Target, glycine cleavage system protein H from Nocardia thailandica: MPADLQYTKDHLWVRTEPQGSVTIGITDYGQQLLGDIVELVLPSIGAPVQAGSTGFEVSAVAGYRSFDAPVDGAVAETNPEAFRSPGAVDESPYDTWLLRVEPWCPLTGLLGAAEYQALVEADSRV

Starting binder, a nanobody (VHH): EVQLVESGGGLVQAGGSLRLSCVASGITISGNPLAWYRQPPGNERDWVATIYRTKTYYADSVKGRFTVSRDNAKNTLYLQMNSLEPEDTATYYCWDFTHRIWGQGTLVTVSS

Modelled complex:
């Protein structure tokens, strides 16, 4: 997993861009838990997202899952490539961003790569 | 006591206009991200419009017809609704993202 990203306990990766926007996708471990992704349900451009509330949803062969937004803000972009071809999340999770958010507050409570790695190892029961 | 109170709803014919107000008491809403949501009969609450500082955002279904604004001196959020359609029939709620509170709602009914 990339060392320069931050992570959530719900298996999202988060990148703060130089201009202050926040790019969000699903981690490699997160997509493995879902299995083959069939559909992404992404919020509309301009729609608000709020930390602790559903930011987007995924339909996969293993089932349906909601992901909480990691930050409060307005949706600036959604990735049309990911929407058209959800399998790209399975193949290249760290290159397949899902949405970008213009934040209204600083990001807090995110995990670094080492902390996220420890969470994955505990959860995978290896 | 902290509350948001919506008003200005009513019955209007398609093509008509209404202006909704949301008055805050017990809190100051100046500078907060604020939104209008609506709940059509028998459906979930849908996002309509957001205002944050000088930026405004609209759902595709209302873009060009609805305008969100605020008057900080009156501690009030507004929604100007023009070219109303029967699909706009819903209970309209305001939401303060900072304080995480809803108003009680105001009913808008658009007849054909």
């Amino acid at each position: 997993m990339p060392a320069d990203l931050q992570y959530t306990k719900d298996h999202l990766w988060v990148r703060t861009e130089p201009q202050g926007s926040v790019t969000i996708g699903i981690t490699d471990y997160g997509q493995q838990l879902l299995g083959d992704i069939v559909e992404l349900v992404l919020p509309s451009i301009g729609a608000p997202v709020q930390a602790g509330s559903t930011g987007f949803e995924v339909s996969a062969v293993a089932g349906y899952r909601s992901f909480d937004a990691p930050v409060d803000g307005a949706v600036a972009e959604t990735n049309p490539e990911a929407f058209r071809s959800p399998g790209a999340v399975d193949e290249s999770p760290y290159d397949t961003w899902l949405l970008r958010v213009e934040p209204w507050c600083p990001l807090t409570g995110l995990l670094g790569a080492a902390e996220y790695q420890a969470l994955v190892e505990a959860d995978s029961r290896v | 006591e902290v509350q948001l109170v919506e008003s200005g709803g009513g019955l209007v014919q398609a093509g008509g206009s209404l202006r909704l107000s949301c008055v805050a008491s017990g809190i100051t809403i100046s500078g907060n991200p604020l939104a209008w949501y609506r709940q059509p009969p028998g459906n979930e609450r849908d996002w309509v419009a957001t205002i944050y500082r000088t930026k405004t955002y609209y759902a595709d279904s209302v873009k060009g017809r609805f305008t969100v604004s605020r008057d900080n001196a009156k501690n009030t959020l507004y929604l100007q609704m023009n070219s109303l359609e029967p699909e706009d029939t819903a209970t309209y709620y305001c939401w303060d993202f900072t304080h995480r509170i809803w108003g009680q709602g105001t009913l808008v009914t658009v007849s054909s």

The target site includes strand residues Gly46, Ala47, Pro48, Ala74 and Glu102, and loop residues Ser44, Ile45, Gln50, Ala51, Asp72 and Trp104. Both chains are numbered sequentially, with no antibody scheme. All structures and outcomes here are computed, and none has been confirmed by experiment.

Each mutant is made from, and compared with, the parent sequence, meaning the best binder so far. Its mutations are kept only if it becomes the new parent.

I am considering ordering p.Arg100Ile. Does it bind better or worse than the parent sequence?

Prediction: Far worse. In CDR3, Arg100 lies against target Gln50 and hydrogen-bonds to the backbone of target Ala51. Isoleucine is shorter and has no side-chain donor, which may explain why the mutant cannot be placed reliably.

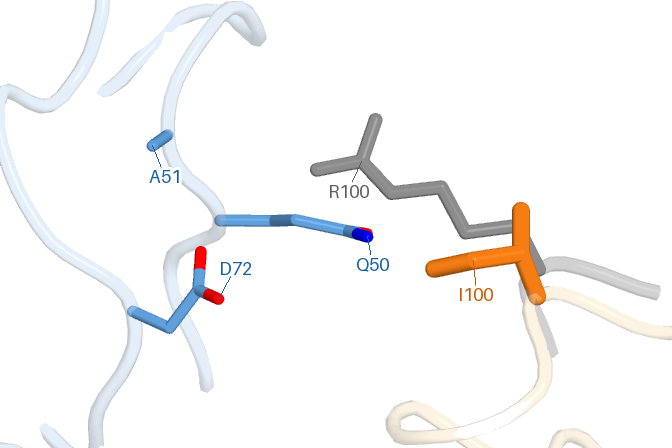
p.Arg100Ile beside target Gln50, Ala51 and Asp72, with the old side chain gray, the new one orange and target residues blue. The close-ups each come from a single predicted structure, whose polar contacts are dashed; the discussion ignores those that don't recur across predictions.

What binding outcome is expected for p.Pro33Ala + p.Phe97Gly?

Prediction: Likely improved, and this becomes the parent sequence. In CDR1, alanine keeps proline's contact with target Trp104. In CDR3, Phe97 covered target Pro48, Gln50 and Trp104 and made a backbone hydrogen bond to that glutamine, whereas glycine only grazes target Asp72 and Trp104.

Binder Tyr37 and Trp95 now reach target Pro48, and binder Thr50 trades its contact with target Trp104 for a hydrogen bond to the target's Gly46 backbone. Removing bulk may let the binder settle differently, though neither mutation can be credited alone.

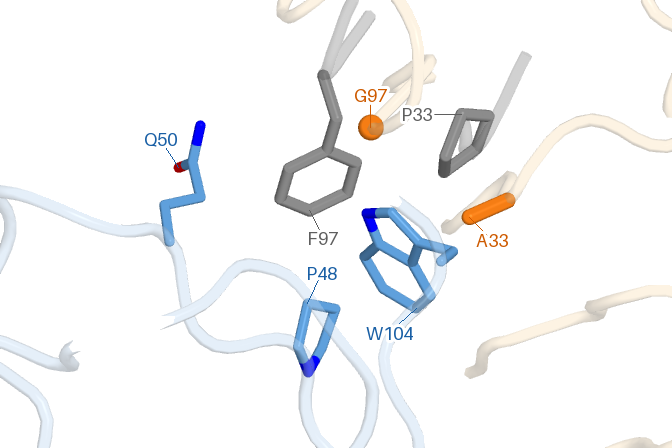
p.Pro33Ala + p.Phe97Gly with target Pro48, Gln50 and Trp104.

Is p.Trp95Lys a stronger binder than the parent sequence?

Prediction: No, much weaker. Trp95 in CDR3 spreads its rings over target Pro48, Gln50 and Trp104. A flexible, charged lysine probably cannot replace that flat surface, and no dependable complex emerges.

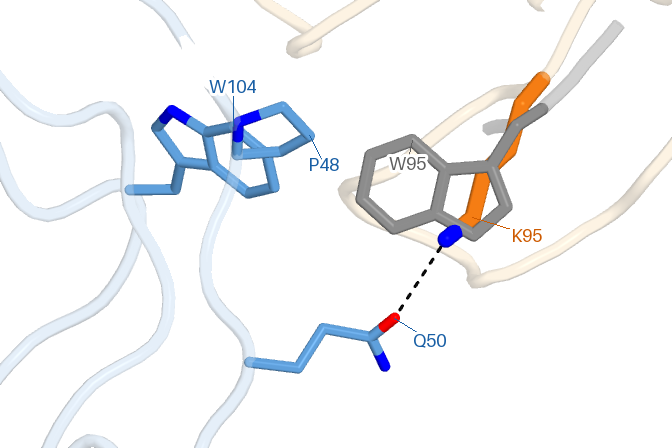
p.Trp95Lys with target Pro48, Gln50 and Trp104.

Is p.Ala33His a weaker or stronger partner for the target?

Prediction: Much weaker, it appears. The methyl of Ala33 rests against target Trp104. Histidine leaves the binding mode uncertain, perhaps because its polar ring fits poorly there.

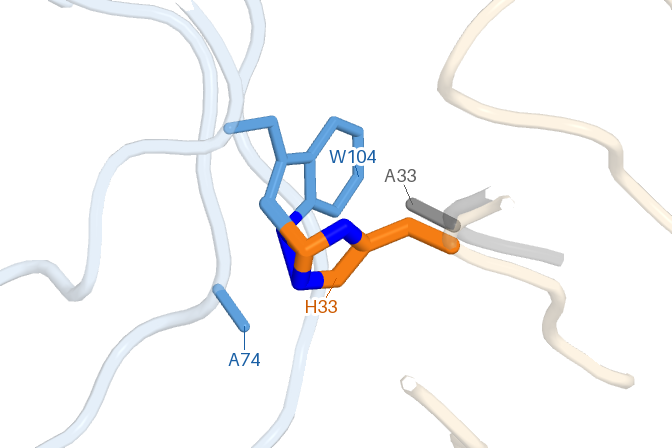
p.Ala33His with target Ala74 and Trp104.

Would p.Trp95Ser bind better or worse than the parent sequence?

Prediction: Far worse, with no trustworthy placement. Serine is too short to span target Pro48, Gln50 and Trp104. Since an uncharged replacement also fares badly, losing the tryptophan itself seems to be the problem.

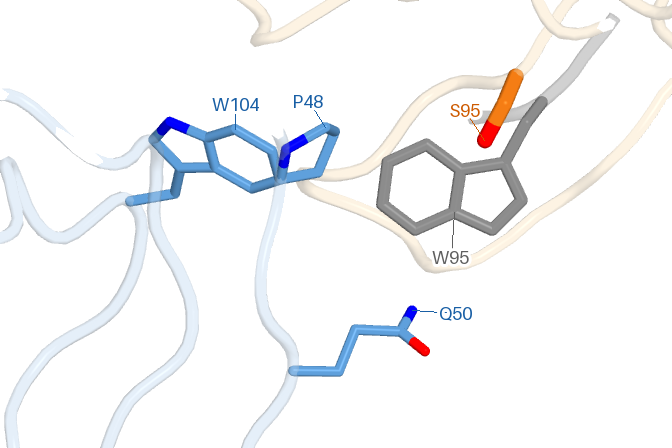
p.Trp95Ser with target Pro48, Gln50 and Trp104.

How is p.Tyr52Phe expected to compare with the parent sequence?

Prediction: Likely improved, and it is carried forward. Tyr52 in CDR2 touches target Glu102 and Trp104, and phenylalanine keeps the tryptophan contact. Shedding the hydroxyl may spare the cost of burying a polar group, but the contacts do not themselves explain the gain.

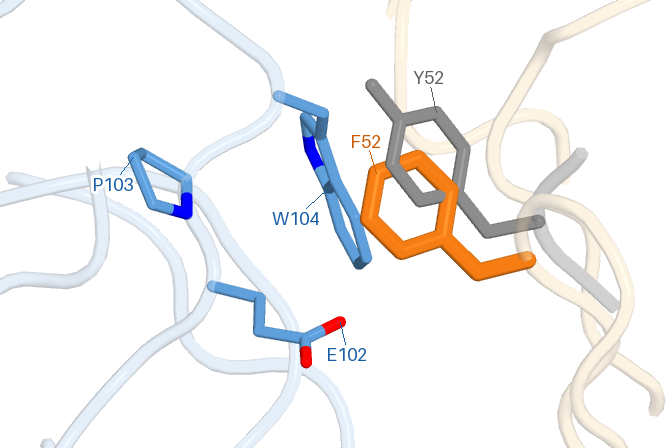
p.Tyr52Phe with target Glu102, Pro103 and Trp104.

Does p.Ala33Phe + p.Arg100Leu make a stronger binder?

Prediction: No, a much weaker one, whose position is unresolved. Phenylalanine adds bulk where alanine meets target Trp104. Leucine can make neither Arg100's hydrogen bond to target Ala51 nor the salt bridge it now has with target Asp72. Either mutation could be responsible.

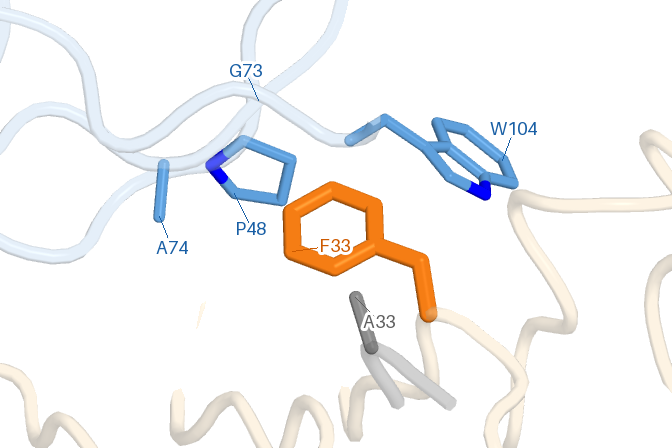
p.Ala33Phe with target Pro48, Gly73, Ala74 and Trp104.

Is p.Phe52His + p.Gly97Phe a weaker or stronger partner?

Prediction: Apparently far weaker. His52 still meets target Trp104, though with a more polar ring. Gly97's backbone hydrogen bond to that tryptophan gives way to Phe97's original contacts with target Pro48, Gln50 and Trp104. Binder Tyr37 and Trp95 leave target Pro48, and binder Thr50 loses its bond to target Gly46. This reversal suggests that Phe97 obstructs the newer arrangement, although histidine may contribute.

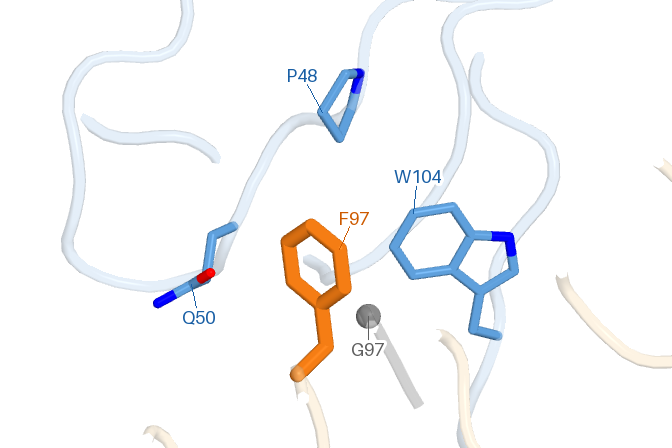
p.Gly97Phe with target Pro48, Gln50 and Trp104.

If I order p.Ala33Trp + p.Thr50Asn, should I expect better or worse binding?

Prediction: Far worse, and no credible complex forms. Tryptophan may crowd target Trp104, which alanine touched, while asparagine changes the reach of the CDR2 side chain at the hydrogen bond to target Gly46. Their effects cannot be separated.

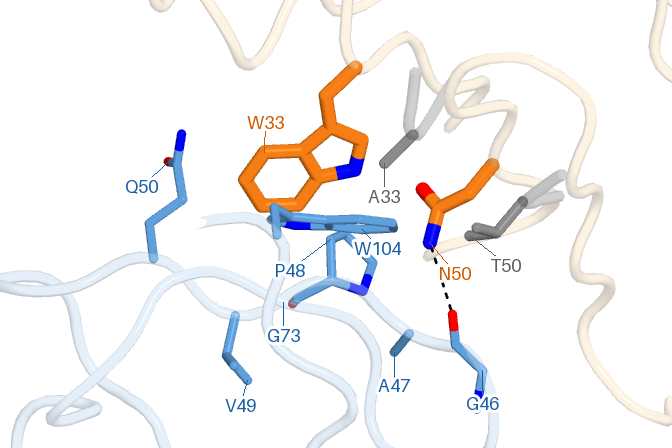
p.Ala33Trp + p.Thr50Asn with target Gly46, Pro48, Gly73 and Trp104.

What is the expected outcome of p.Tyr57Trp?

Prediction: Likely improved, so it joins the parent sequence. Tyr57 in CDR2 lies over target Ile45 and Gly46. Tryptophan keeps these contacts and extends to target Ala74. Residues as small as glycine and alanine leave a shallow surface that the broader ring plausibly covers better.

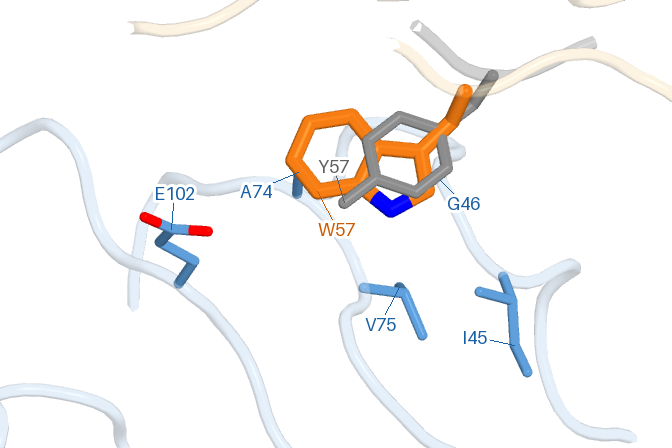
p.Tyr57Trp with target Ile45, Gly46, Ala74, Val75 and Glu102.

Does p.Trp57Thr + p.Gly97Val bind more strongly than the parent sequence?

Prediction: No, far more weakly, with no settled orientation. Threonine removes the ring covering target Ile45, Gly46 and Ala74, and valine adds a branched side chain where glycine's backbone bonds to target Trp104. Both could hurt.

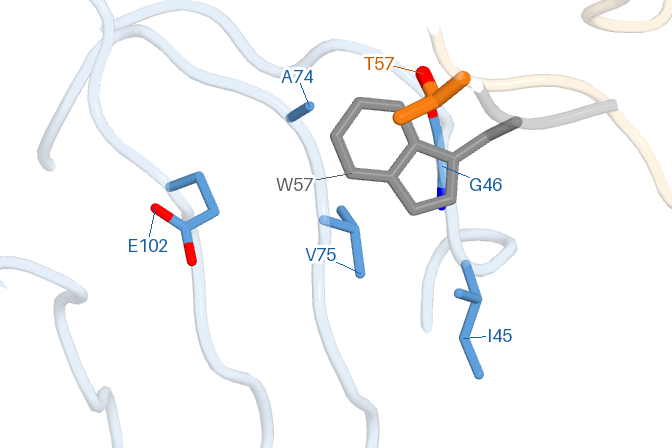
p.Trp57Thr with target Ile45, Gly46, Ala74, Val75 and Glu102.

Does p.Gly97Tyr make a weaker or stronger partner?

Prediction: Much weaker, it seems. Tyrosine contacts target Asp72 and Trp104 in place of glycine's backbone hydrogen bond, and the binder shifts. Its Lys55 and Trp57 gain contact with target Glu102, but in its framework Tyr37 leaves target Pro48 and Trp47 leaves target Ser44 and Gly46. The added ring appears to cost more than it brings.

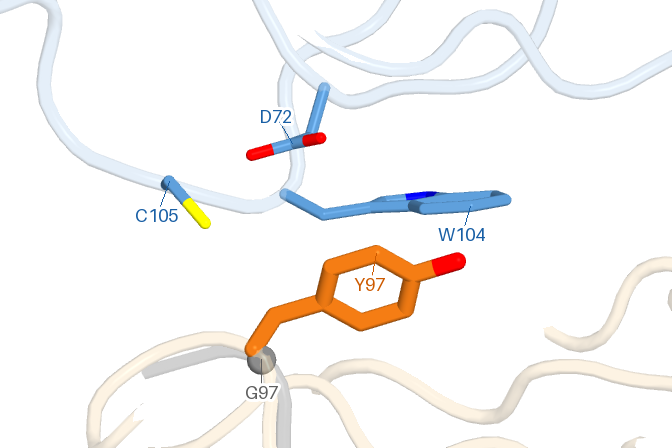
p.Gly97Tyr with target Asp72, Trp104 and Cys105, the old binder overlaid on the new pose.

Would an order of p.Thr50Ser give me better or worse binding?

Prediction: Far worse. Thr50 hydrogen-bonds to the backbone of target Gly46, while serine merely brushes target Gly46 and Pro48. Binder Phe52, Trp57 and Gly97 also lose their respective links to target Glu102, Ile45 and Trp104. Both residues carry a hydroxyl, so threonine's methyl may be what holds it in position.

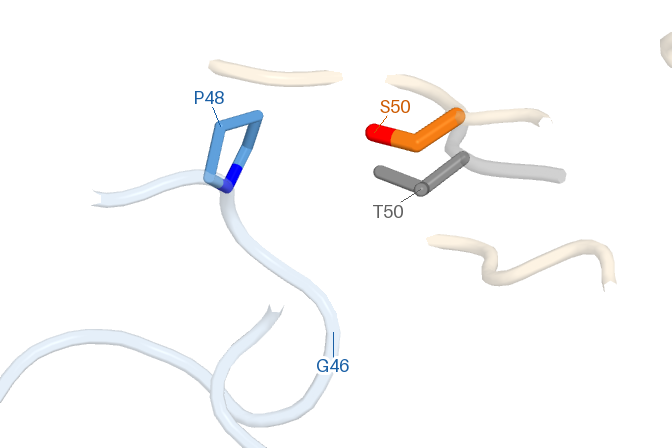
p.Thr50Ser with target Gly46 and Pro48.

What should be expected of p.Trp95Asn + p.Gly97Phe?

Prediction: Likely severely impaired. Asn95 makes no lasting contact. Phe97 takes over target Pro48, Gln50 and Trp104 and touches target Asp72, but glycine's hydrogen bond is gone, as is that from binder Arg100 to target Ala51. A ring at 97 seems a poor substitute for one at 95.

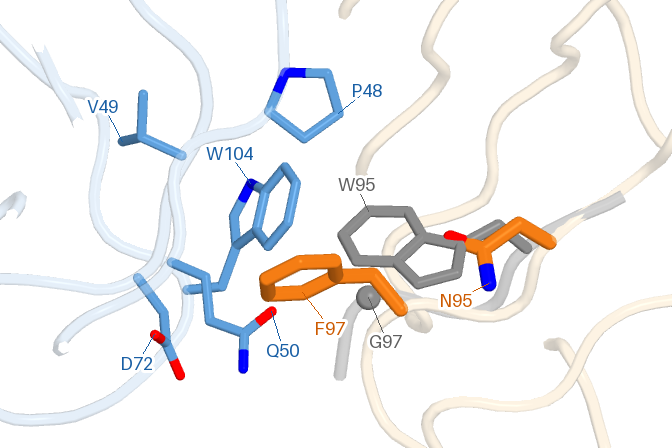
p.Trp95Asn + p.Gly97Phe with target Pro48, Gln50, Asp72 and Trp104.

Is p.Phe52His + p.Trp57Tyr stronger than the parent sequence?

Prediction: No, much weaker. Phe52 now touches target Glu102 as well as Trp104, and histidine keeps only the latter. Tyr57 retains target Gly46 but not Ile45 or Ala74. The salt bridge from binder Lys55 to target Glu102 also breaks, as does the Gly97 hydrogen bond. Smaller rings may together loosen CDR2.

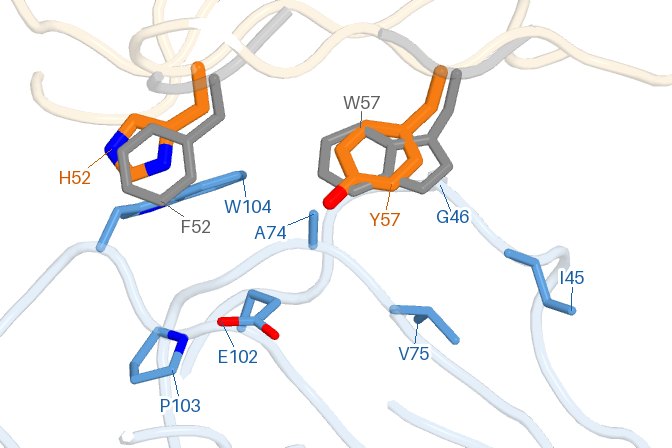
p.Phe52His + p.Trp57Tyr with target Ile45, Gly46, Ala74, Glu102 and Trp104.

Is p.Ala35Trp a weaker or stronger partner for the target?

Prediction: Far weaker, apparently. Ala35 in CDR1 only skims target Pro48, yet tryptophan yields no convincing complex. Binder Tyr37, Trp47 and Trp95 already surround that proline, so there is probably no room for another ring.

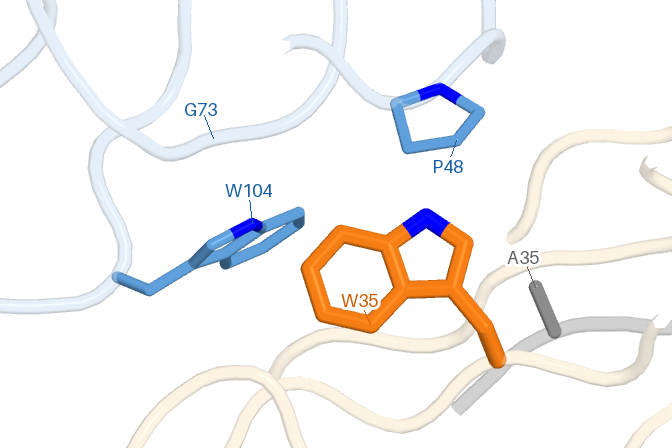
p.Ala35Trp with target Pro48, Gly73 and Trp104.

Suppose I order p.Phe52Gly + p.Lys55Gly. Does binding improve or drop?

Prediction: It drops sharply. Phe52's contacts with target Glu102 and Trp104 vanish along with Lys55's salt bridge, and neither glycine stays against the target. Binder Trp57 also loses target Ala74. Missing side chains and a more flexible CDR2 could both matter.

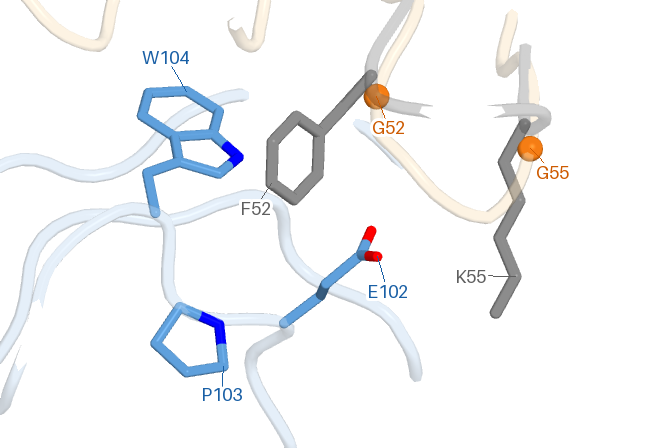
p.Phe52Gly + p.Lys55Gly with target Glu102, Pro103 and Trp104.

How is p.Gly97His expected to fare against the parent sequence?

Prediction: Likely greatly impaired, with the binder's placement in doubt. As with tyrosine, the ring presumably blocks the close approach that lets glycine's backbone bond to target Trp104.

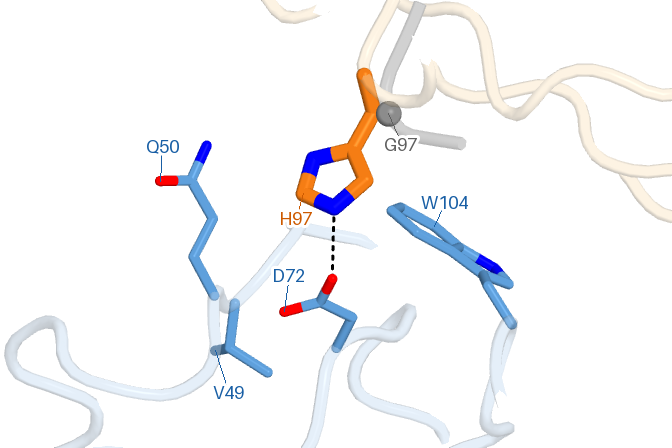
p.Gly97His with target Val49, Gln50, Asp72 and Trp104.

Is p.Ala33Asn a stronger binder than the parent sequence?

Prediction: No, far weaker. Asparagine touches target Trp104 as alanine does, but binder Gly97 and Arg100 lose their hydrogen bonds to target Trp104 and Ala51. Even this modest polar side chain may nudge CDR3 out of place.

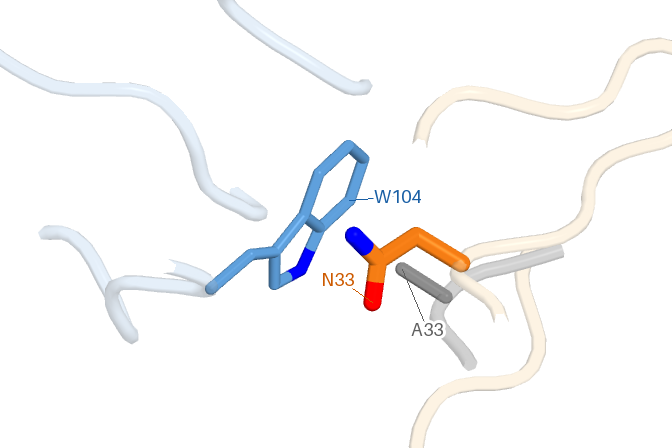
p.Ala33Asn with target Trp104.

The best design overall is p.Pro33Ala + p.Tyr52Phe + p.Tyr57Trp + p.Phe97Gly. It has a confidently modelled interface and is predicted to bind far better than the starting nanobody.

Final sequence: EVQLVESGGGLVQAGGSLRLSCVASGITISGNALAWYRQPPGNERDWVATIFRTKTWYADSVKGRFTVSRDNAKNTLYLQMNSLEPEDTATYYCWDGTHRIWGQGTLVTVSS

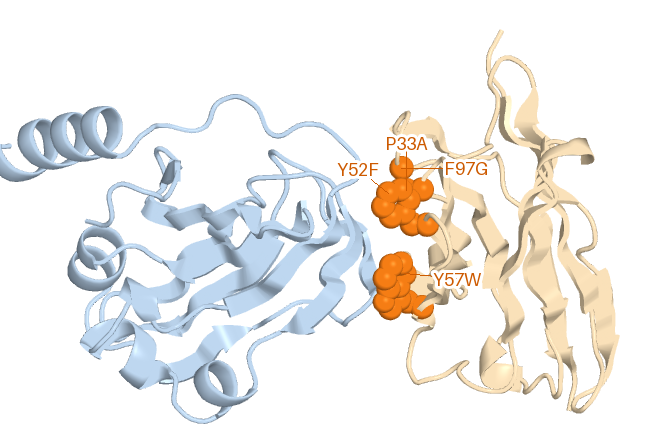
The final complex, with the target pale blue, the binder pale orange and side chains that differ from the start as orange spheres.

The predictions favor a binder that lays aromatic rings over the target's Gly46, Pro48 and Trp104 surface. Binder Trp95 spans target Pro48, Gln50 and Trp104, with framework Tyr37 and Trp47 also meeting the proline. A nonpolar phenylalanine suits binder position 52 beside target Trp104, and tryptophan suits 57 over target Ile45, Gly46 and Ala74.

They also favor particular polar partners: binder Thr50 for the target's Gly46 backbone, and binder Arg100 for target Ala51 and Asp72. Binder Arg53 and Lys55 both form salt bridges with target Glu102 in the final model, though neither is mutated alone.

Between these anchors, the predictions favor small residues, with alanine at binder positions 33 and 35 and glycine at 97. Avoid bulk at these positions, polar side chains at 33, and giving up Thr50, Trp95 or Arg100.